Designing a minibinder against a bacterial DsbD N-terminal domain protein

The chemical problem at this site is that greasy side chains sit among charged and polar ones, spread over strands and loops. A binder has to cover the nonpolar patches without burying polar groups that then lack a partner. The target is a bacterial protein containing the N-terminal domain of the thiol:disulfide interchange protein DsbD, and the binder is a 91-residue minibinder.

Target sequence: MKLLTFLFLILSADAQTAASPQGYVTIGTVQAVTLKQGQSADAVIPASVLKGHHIQANPATLPNLIATELTVEPLEGLVVGKMTYPKSKPWKLKTASKVIQTYEGNVVLKVNLASNNLKPGNYQLKGSLRYQACDEKNCFFPTSAPVVIPITVVK

Starting binder: MSKKKYYMAQLKKDKNGEFKIVKEQEIPESDAKRSKDSILPASKDYTFDIEEDDDSITLSAKDKNGKTNSVTVPGAKLVFPQFLFVIYEKE

Structure prediction before any mutation:
Amino acid sequence: MKLLTFLFLILSADAQTAASPQGYVTIGTVQAVTLKQGQSADAVIPASVLKGHHIQANPATLPNLIATELTVEPLEGLVVGKMTYPKSKPWKLKTASKVIQTYEGNVVLKVNLASNNLKPGNYQLKGSLRYQACDEKNCFFPTSAPVVIPITVVK
Amino acid sequence: MSKKKYYMAQLKKDKNGEFKIVKEQEIPESDAKRSKDSILPASKDYTFDIEEDDDSITLSAKDKNGKTNSVTVPGAKLVFPQFLFVIYEKE
Repeated sequence: MKLLTFLFLILSADAQTAASPQGYVTIGTVQAVTLKQGQSADAVIPASVLKGHHIQANPATLPNLIATELTVEPLEGLVVGKMTYPKSKPWKLKTASKVIQTYEGNVVLKVNLASNNLKPGNYQLKGSLRYQACDEKNCFFPTSAPVVIPITVVK
Repeated sequence: MSKKKYYMAQLKKDKNGEFKIVKEQEIPESDAKRSKDSILPASKDYTFDIEEDDDSITLSAKDKNGKTNSVTVPGAKLVFPQFLFVIYEKE
């Protein structure tokens, strides 16, 4: 009994992909996207960057910076189109020689979605937002925030 | 055939001026291959060096036998002098 309870708690903690011990971005509520046959629509993904932190823009200013990137898992019959990243802001560490483009505060990402023979119904499109955060003193390892995009496909 | 593992590593210069891995995170192969031009074949026990030119960074790793692997990343700059990220492979 104790061992099974311990394993269940460990598995439950490991199954939680929504929170990272070093998470600096919170994904807000993603409204359901309605897809009609022959139409496309944008999913709107709100994200909040932790106060005092910045994440790298996409495209990143320098090749050795890890750009913020939204990806989604494949779903047969779903077409993933253009990714739209927010407008970046210039930011510079006090001791750095280079201004870099970042996101901070509340931002919105968009991804265009369309159906190619996706049957009518409700779907949960899984994805992730990969990002590299920095504060005034340090940059952290890139990490990911899980994203779920509800999709309602109608005839 | 052995499965390769990929790591993103934080390098920090120690008091002797040598770069050492102070933290590392295993990353999926798909993430490593997005940055294929900065993959450095190395292990944790290699000696690392970093050279910054006007318009590139060269990362190198030397094993205990003196064999050196290197990669040059065009356009890269040291913007965080206490942190360098390198994507390296083990095995």

Every structure and effect described here is computed from models of the interface, and none is measured. Each mutant is built on and compared with the best design so far, called the reference. All swaps are in the binder.

1. The mutant p.Asp31Phe, p.Gly75Pro, p.Val79Ser is predicted to bind far worse. In the starting binder, helix residue Asp31 forms a salt bridge with target Arg130, while loop residue Val79 rests against target Leu62 and Lys98. The swaps remove that charge, make position 79 polar and stiffen the loop at Gly75. Any of these could hurt, but the mutant has no reliable pose to show which.

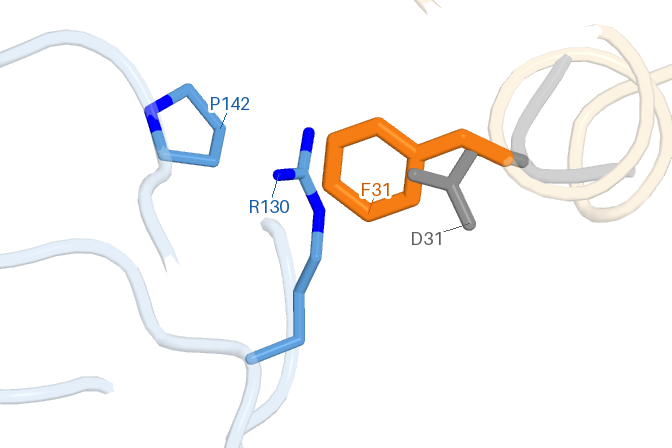
The p.Asp31Phe swap, overlaid on the earlier pose near target Arg130 and Pro142, with the old side chain gray, the new one orange and target residues blue. The close-ups each come from a single predicted structure, whose polar contacts are dashed; the description keeps to bonds found in a majority of the models.

2. With p.Gln25Glu, p.Val73Ile and p.Phe83Leu, predicted affinity is about the same. All three lie on strands. Glu25 still meets target Phe141, and Ile73 still meets target Pro63. Leu83 loses the contact Phe83 makes with target Asn138, which suggests that this contact is dispensable here. The reference stays.

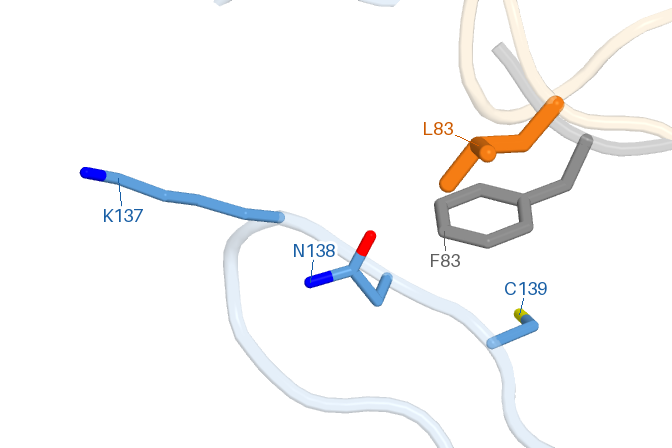
The p.Phe83Leu swap beside target Lys137, Asn138 and Cys139.

3. Combining p.Lys77Asp and p.Phe85Tyr is expected to leave affinity roughly unchanged. Loop residue Lys77 lies against target Leu62 and hydrogen-bonds through its backbone to Asn64; Asp77 trades both for a salt bridge with target Lys98. On the last strand, Tyr85 gains a hydrogen bond to the backbone of target Cys139 but gives up Phe140. The binder shifts, and gains and losses appear to cancel, so neither swap is kept.

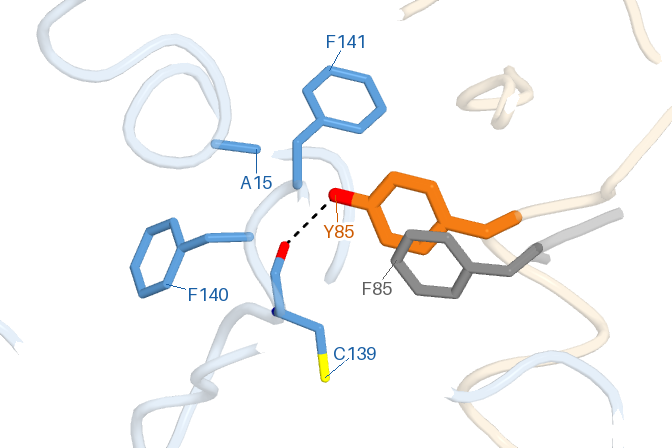
The p.Phe85Tyr swap near target Cys139, Phe140 and Phe141, with the old binder overlaid on the new pose.

4. Predicted affinity is lower for p.Gln25Tyr, p.Phe80Trp and p.Phe83Leu, and the model cannot place this mutant with confidence. In the reference, loop residue Phe80 sits among target Leu65, Leu93, Cys134 and Cys139. Since Leu83 is tolerated in mutant 2, suspicion falls on added bulk, either from Trp80 in that pocket or from Tyr25 beside target Phe141.

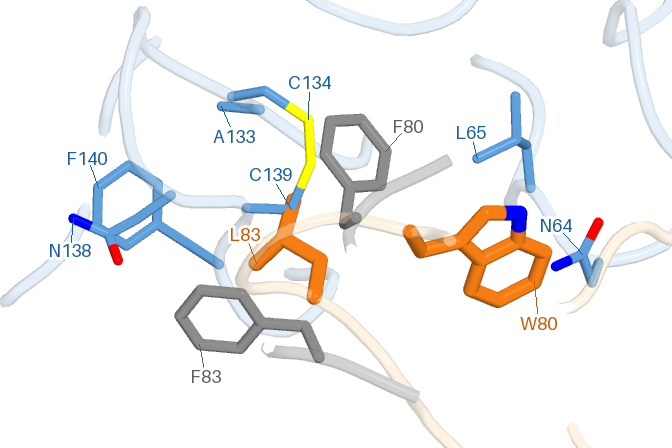
The p.Phe80Trp and p.Phe83Leu swaps, overlaid on the earlier pose near target Leu65, Cys134, Asn138 and Cys139.

5. The pair p.Asp37Ser and p.Leu40Ile is expected to enhance affinity. Neither original residue holds a lasting contact, and Ile40, on a strand, gains none. Loop residue Ser37, however, hydrogen-bonds to the backbone of target Pro63, and binder Lys36 settles against the same proline. A small, neutral side chain may let this loop approach more closely, though an indirect effect of Ile40 remains possible. This mutant becomes the reference.

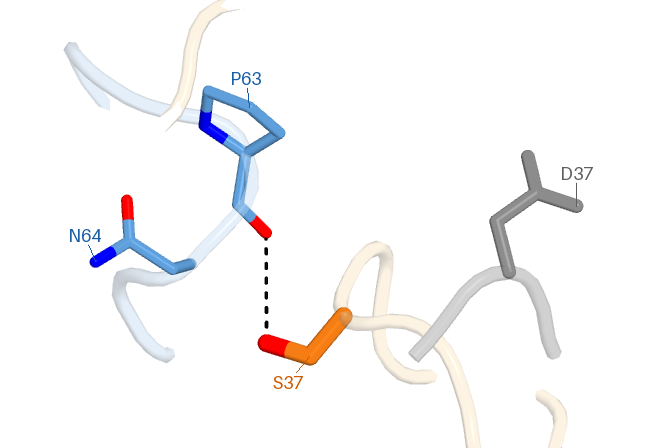
The p.Asp37Ser swap near target Pro63 and Asn64, with the old binder overlaid on the new pose.

6. For p.Asp31Glu with p.Phe85Leu, predicted affinity hardly moves. Asp31 now only grazes target Arg130, and the longer Glu31 restores the salt bridge. Meanwhile Leu85 keeps target Phe141 but no longer reaches Cys139 or Phe140. Better charge pairing may be offsetting poorer nonpolar coverage. The reference is unchanged.

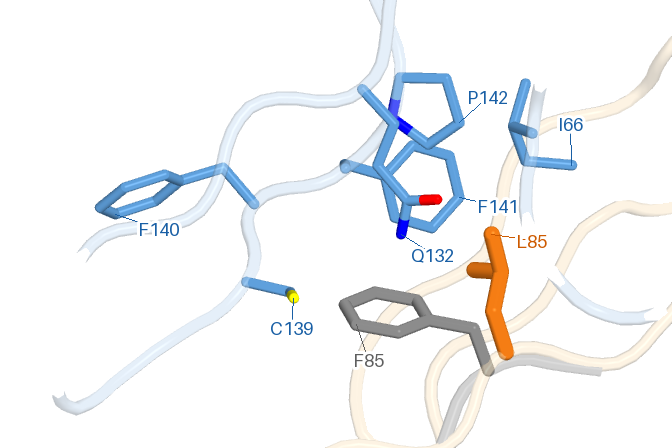
The p.Phe85Leu swap beside target Cys139, Phe140, Phe141 and Pro142.

7. The swaps p.Arg34Asn and p.Phe83Ile are expected to reduce affinity. Helix residue Arg34 forms a salt bridge with target Glu69, which the short, neutral Asn34 scarcely reaches. Ile83 loses target Asn138, and the pose moves. Mutant 2 also loses the Asn138 contact without an overall penalty, so the salt bridge is the likelier cost, although the branched Ile83 may contribute.

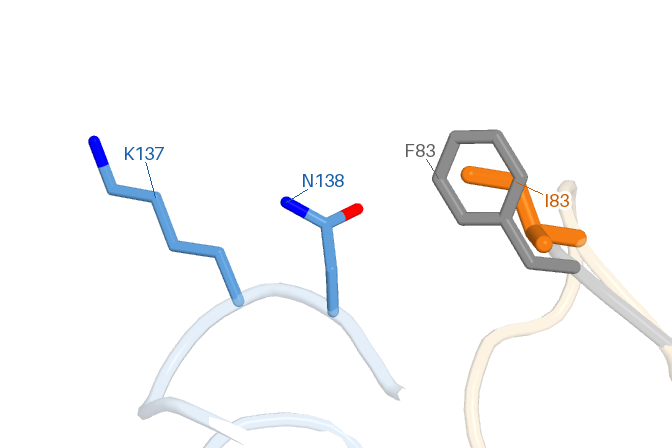
The p.Phe83Ile swap beside target Lys137 and Asn138.

8. A mutant carrying p.Ala9Arg and p.Lys23Tyr is predicted to bind much worse. In the reference, these strand residues lie near target Phe141, with Ala9 brushing it and Lys23 resting on it. Bulkier side chains might crowd the ring or disturb the binder's own sheet, but no dependable pose emerges to check either idea.

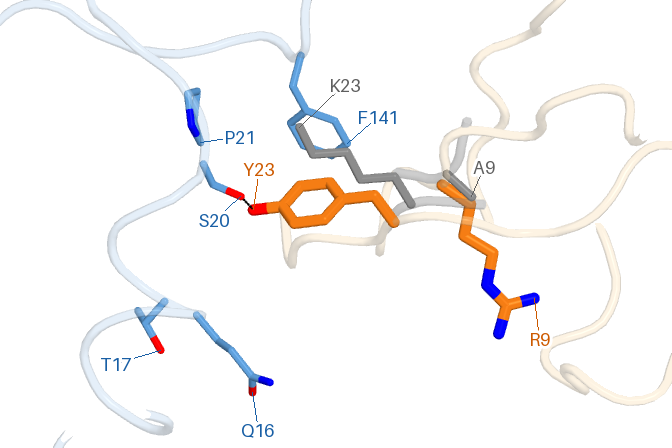
The p.Lys23Tyr and p.Ala9Arg swaps, shown with target Gln16, Thr17, Ser20, Pro21 and Phe141.

9. Together, p.Lys77Arg and p.Phe80Tyr are predicted to bind better. Arg77 preserves the contacts with target Leu62 and Asn64. Tyr80 keeps Leu93, Cys134 and Cys139, adds Trp91 and Lys137, and hydrogen-bonds to the backbone of target Asp135. Tyrosine seems well suited to a greasy pocket with a polar edge, though the swaps are not tested separately. Binder Phe83 also picks up target Cys139, while Lys36 and Ser37 loosen their hold on Pro63. Both swaps enter the reference.

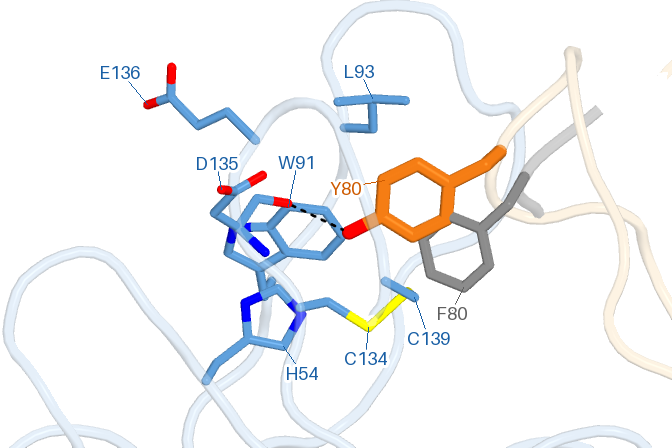
The p.Phe80Tyr swap among target Trp91, Leu93, Cys134, Asp135 and Cys139.

10. Predicted affinity is far lower with p.Lys13Leu, p.Lys23Ala and p.Ser35Val. Of the original residues, Lys23 lies on target Phe141, loop residue Ser35 just skims target Arg130, and strand residue Lys13 has no stable partner. Each swap makes a polar position nonpolar, but the pose is too uncertain for contacts to explain the drop.

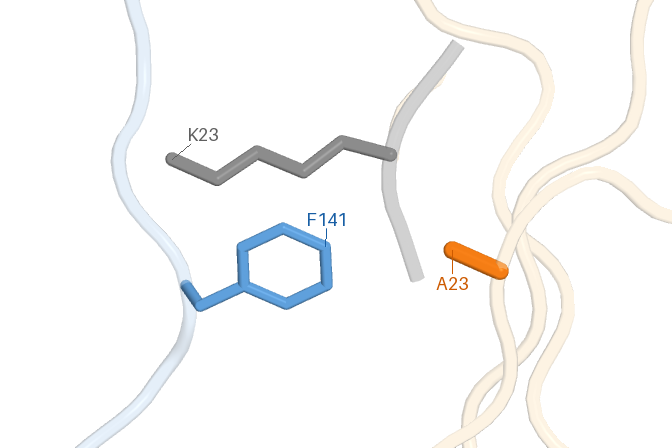
The p.Lys23Ala swap, overlaid on the earlier pose beside target Phe141.

11. Introducing p.Ser38Gly and p.Glu91Gln leaves predicted affinity essentially level. Neither loop position engages the target before or after. Elsewhere, binder Lys36 and Ser37 gain target Pro63 and Asn64, while Tyr80 exchanges Leu93 for His54 and loses its bond to Asp135. These changes may balance out, and the reference stands.

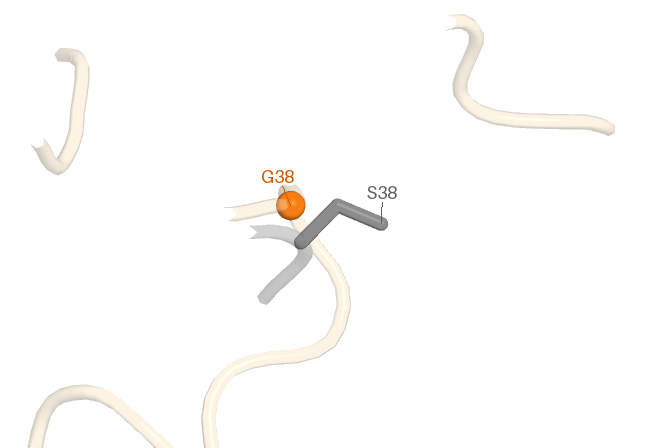
The p.Ser38Gly swap, with no target residue near enough to draw.

12. The set p.Gln10Lys, p.Pro41Ala and p.Pro81Ala is expected to reduce affinity sharply. On the first strand, Lys10 only brushes target Phe141, which Gln10 packs against. Strand position 41 has no steady contact either way. Pro81 lightly touches target Leu93 and Thr95, and Ala81 does not. The binder shifts, and Arg77 loses target Leu62 and Asn64, although Asp31 regains Arg130. Pro81 may matter because it braces the loop carrying Arg77 and Tyr80.

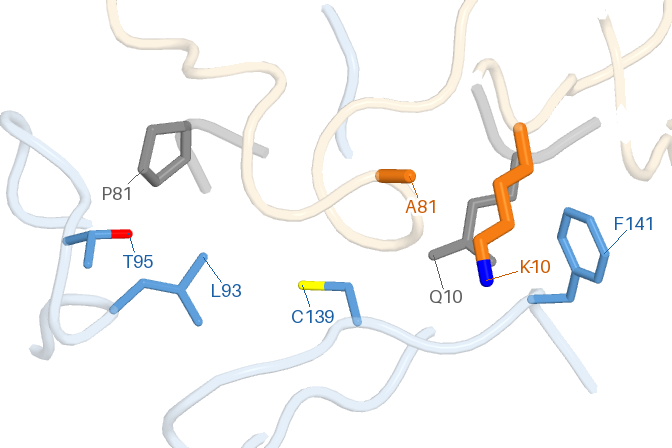
The p.Gln10Lys and p.Pro81Ala swaps, shown with target Leu93, Thr95, Cys139 and Phe141.

13. With p.Gln10Lys, p.Arg34Lys and p.Pro41Ala, predicted affinity is higher. Lys10 now lies on target Phe141 and hydrogen-bonds to Asn138, using both its hydrocarbon stem and its amine. Lys34 keeps the salt bridge to target Glu69 without Arg34's close approach to the like-charged target Arg130. Ala41 stays out of contact, and binder Val73 loses target Pro63. The two swaps shared with mutant 12 are tolerated here, which points to p.Pro81Ala as the trouble there, though position 34 also differs. This is the new reference.

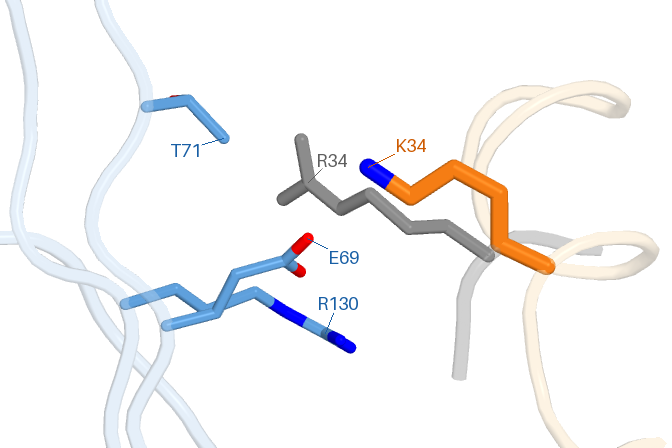
The p.Arg34Lys swap near target Glu69, Thr71 and Arg130.

14. The mutant p.Lys12Glu, p.Lys23Ala, p.Ser38Gly is predicted to bind better. Ala23 still touches target Phe141, so a methyl group appears sufficient there, and this swap alone is unlikely to explain mutant 10. Strand position 12 and loop position 38 remain without steady contacts. Binder Lys36 and Ser37 gain target Pro63 and Asn64, as in mutant 11, hinting that Gly38 lets the loop settle. Because that earlier mutant shows no net gain, glycine cannot take sole credit. All three swaps are carried forward.

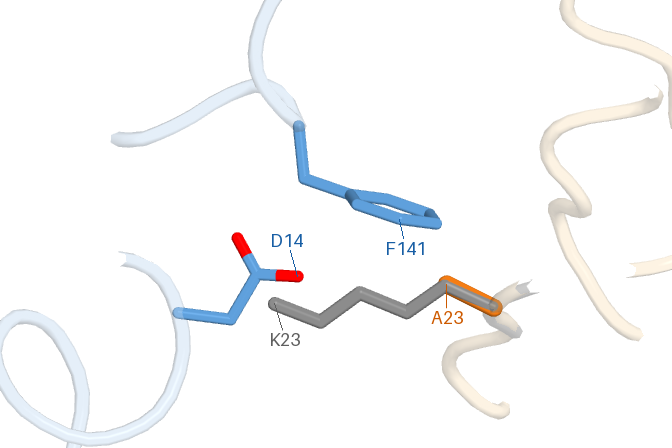
The p.Lys23Ala swap near target Asp14 and Phe141, with the old binder overlaid on the new pose.

15. A large loss of affinity is predicted for p.Lys10Met, p.Ala76Tyr and p.Phe83Tyr. Methionine cannot replace the hydrogen bond from Lys10 to target Asn138. Tyr76 puts a large ring where a loop alanine meets target Asn64, and Tyr83 adds a hydroxyl near target Asn138 and Cys139. With no trustworthy pose, all three remain suspects.

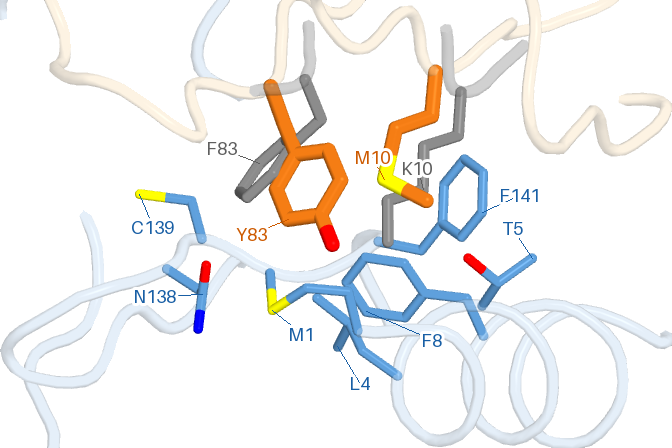
The p.Lys10Met and p.Phe83Tyr swaps, shown with target Phe8, Asn138, Cys139 and Phe141.

16. Making p.Ala76His, p.Tyr80Glu and p.Leu84Thr is expected to reduce affinity greatly. Glu80 leaves the pocket for target Ala96 and Ser97, hydrogen-bonding to the serine, plausibly because a carboxylate is costly to bury. His76 meets target Pro63 instead of Asn64, and strand residue Thr84 loses Leu84's faint touch on Asn64. In the shifted pose, Arg77 also lets go of target Leu62 and Asn64, and Lys10 comes off Phe141. A regained salt bridge from Asp31 to target Arg130 does not compensate.

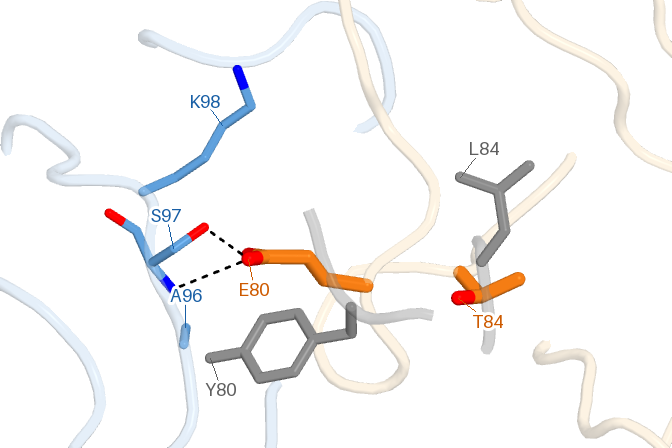
The p.Tyr80Glu and p.Leu84Thr swaps, shown with target Ala96, Ser97 and Lys98, with the old binder overlaid on the new pose.

17. The pair p.Leu78Phe and p.Tyr80Phe is predicted to bind far worse. Phe80 lies among target Leu65, Leu93, Ile100 and Cys139, giving up Trp91, Cys134, Lys137 and the hydrogen bond to Asp135. Phe78 merely grazes target Lys98, where Leu78 has no steady contact. New contacts from binder Val79 and Pro81 do not make up the difference. This fits mutant 9 in suggesting that the hydroxyl positions the ring, though Phe78 could also distort the loop.

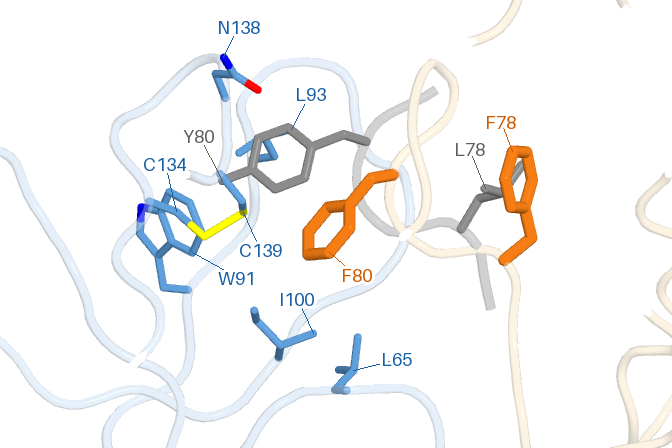
The p.Tyr80Phe and p.Leu78Phe swaps, shown with target Leu65, Trp91, Leu93, Ile100 and Cys139.

The best design overall is mutant 14, which accumulates the swaps from mutants 5, 9, 13 and 14. It is predicted to bind far better than the start, and its interface is modelled with confidence.

Final binder: MSKKKYYMAKLEKDKNGEFKIVAEQEIPESDAKKSKSGIIAASKDYTFDIEEDDDSITLSAKDKNGKTNSVTVPGARLVYPQFLFVIYEKE

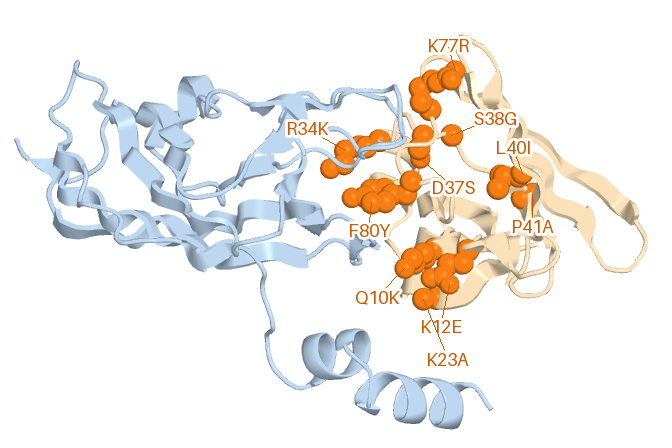
The final complex, with the target pale blue, the binder pale orange and side chains that differ from the start as orange spheres.

So what does this target want? The predictions favor tyrosine at binder position 80, with its ring among target Trp91, Leu93, Cys134 and Cys139 and a hydrogen bond to the Asp135 backbone. They also favor covering target Phe141 with binder Met8, Lys10, Ala23, Gln25 and Phe85, with Lys10 reaching Asn138 and Phe83 lying beside Asn138 and Cys139. Along target Leu62 to Asn64, the preferred arrangement has a long basic side chain at 77 and small residues at 37, 38 and 76. Lysine at 34 is favored too, although its salt bridge is not among the final design's contacts.

The predictions argue against Glu, Trp or a return to Phe at 80, rings at 23 or 76, Asn at 34, and replacing Pro81. Each of these warnings comes from a mutant with several swaps, so treat them as likely risks rather than isolated effects.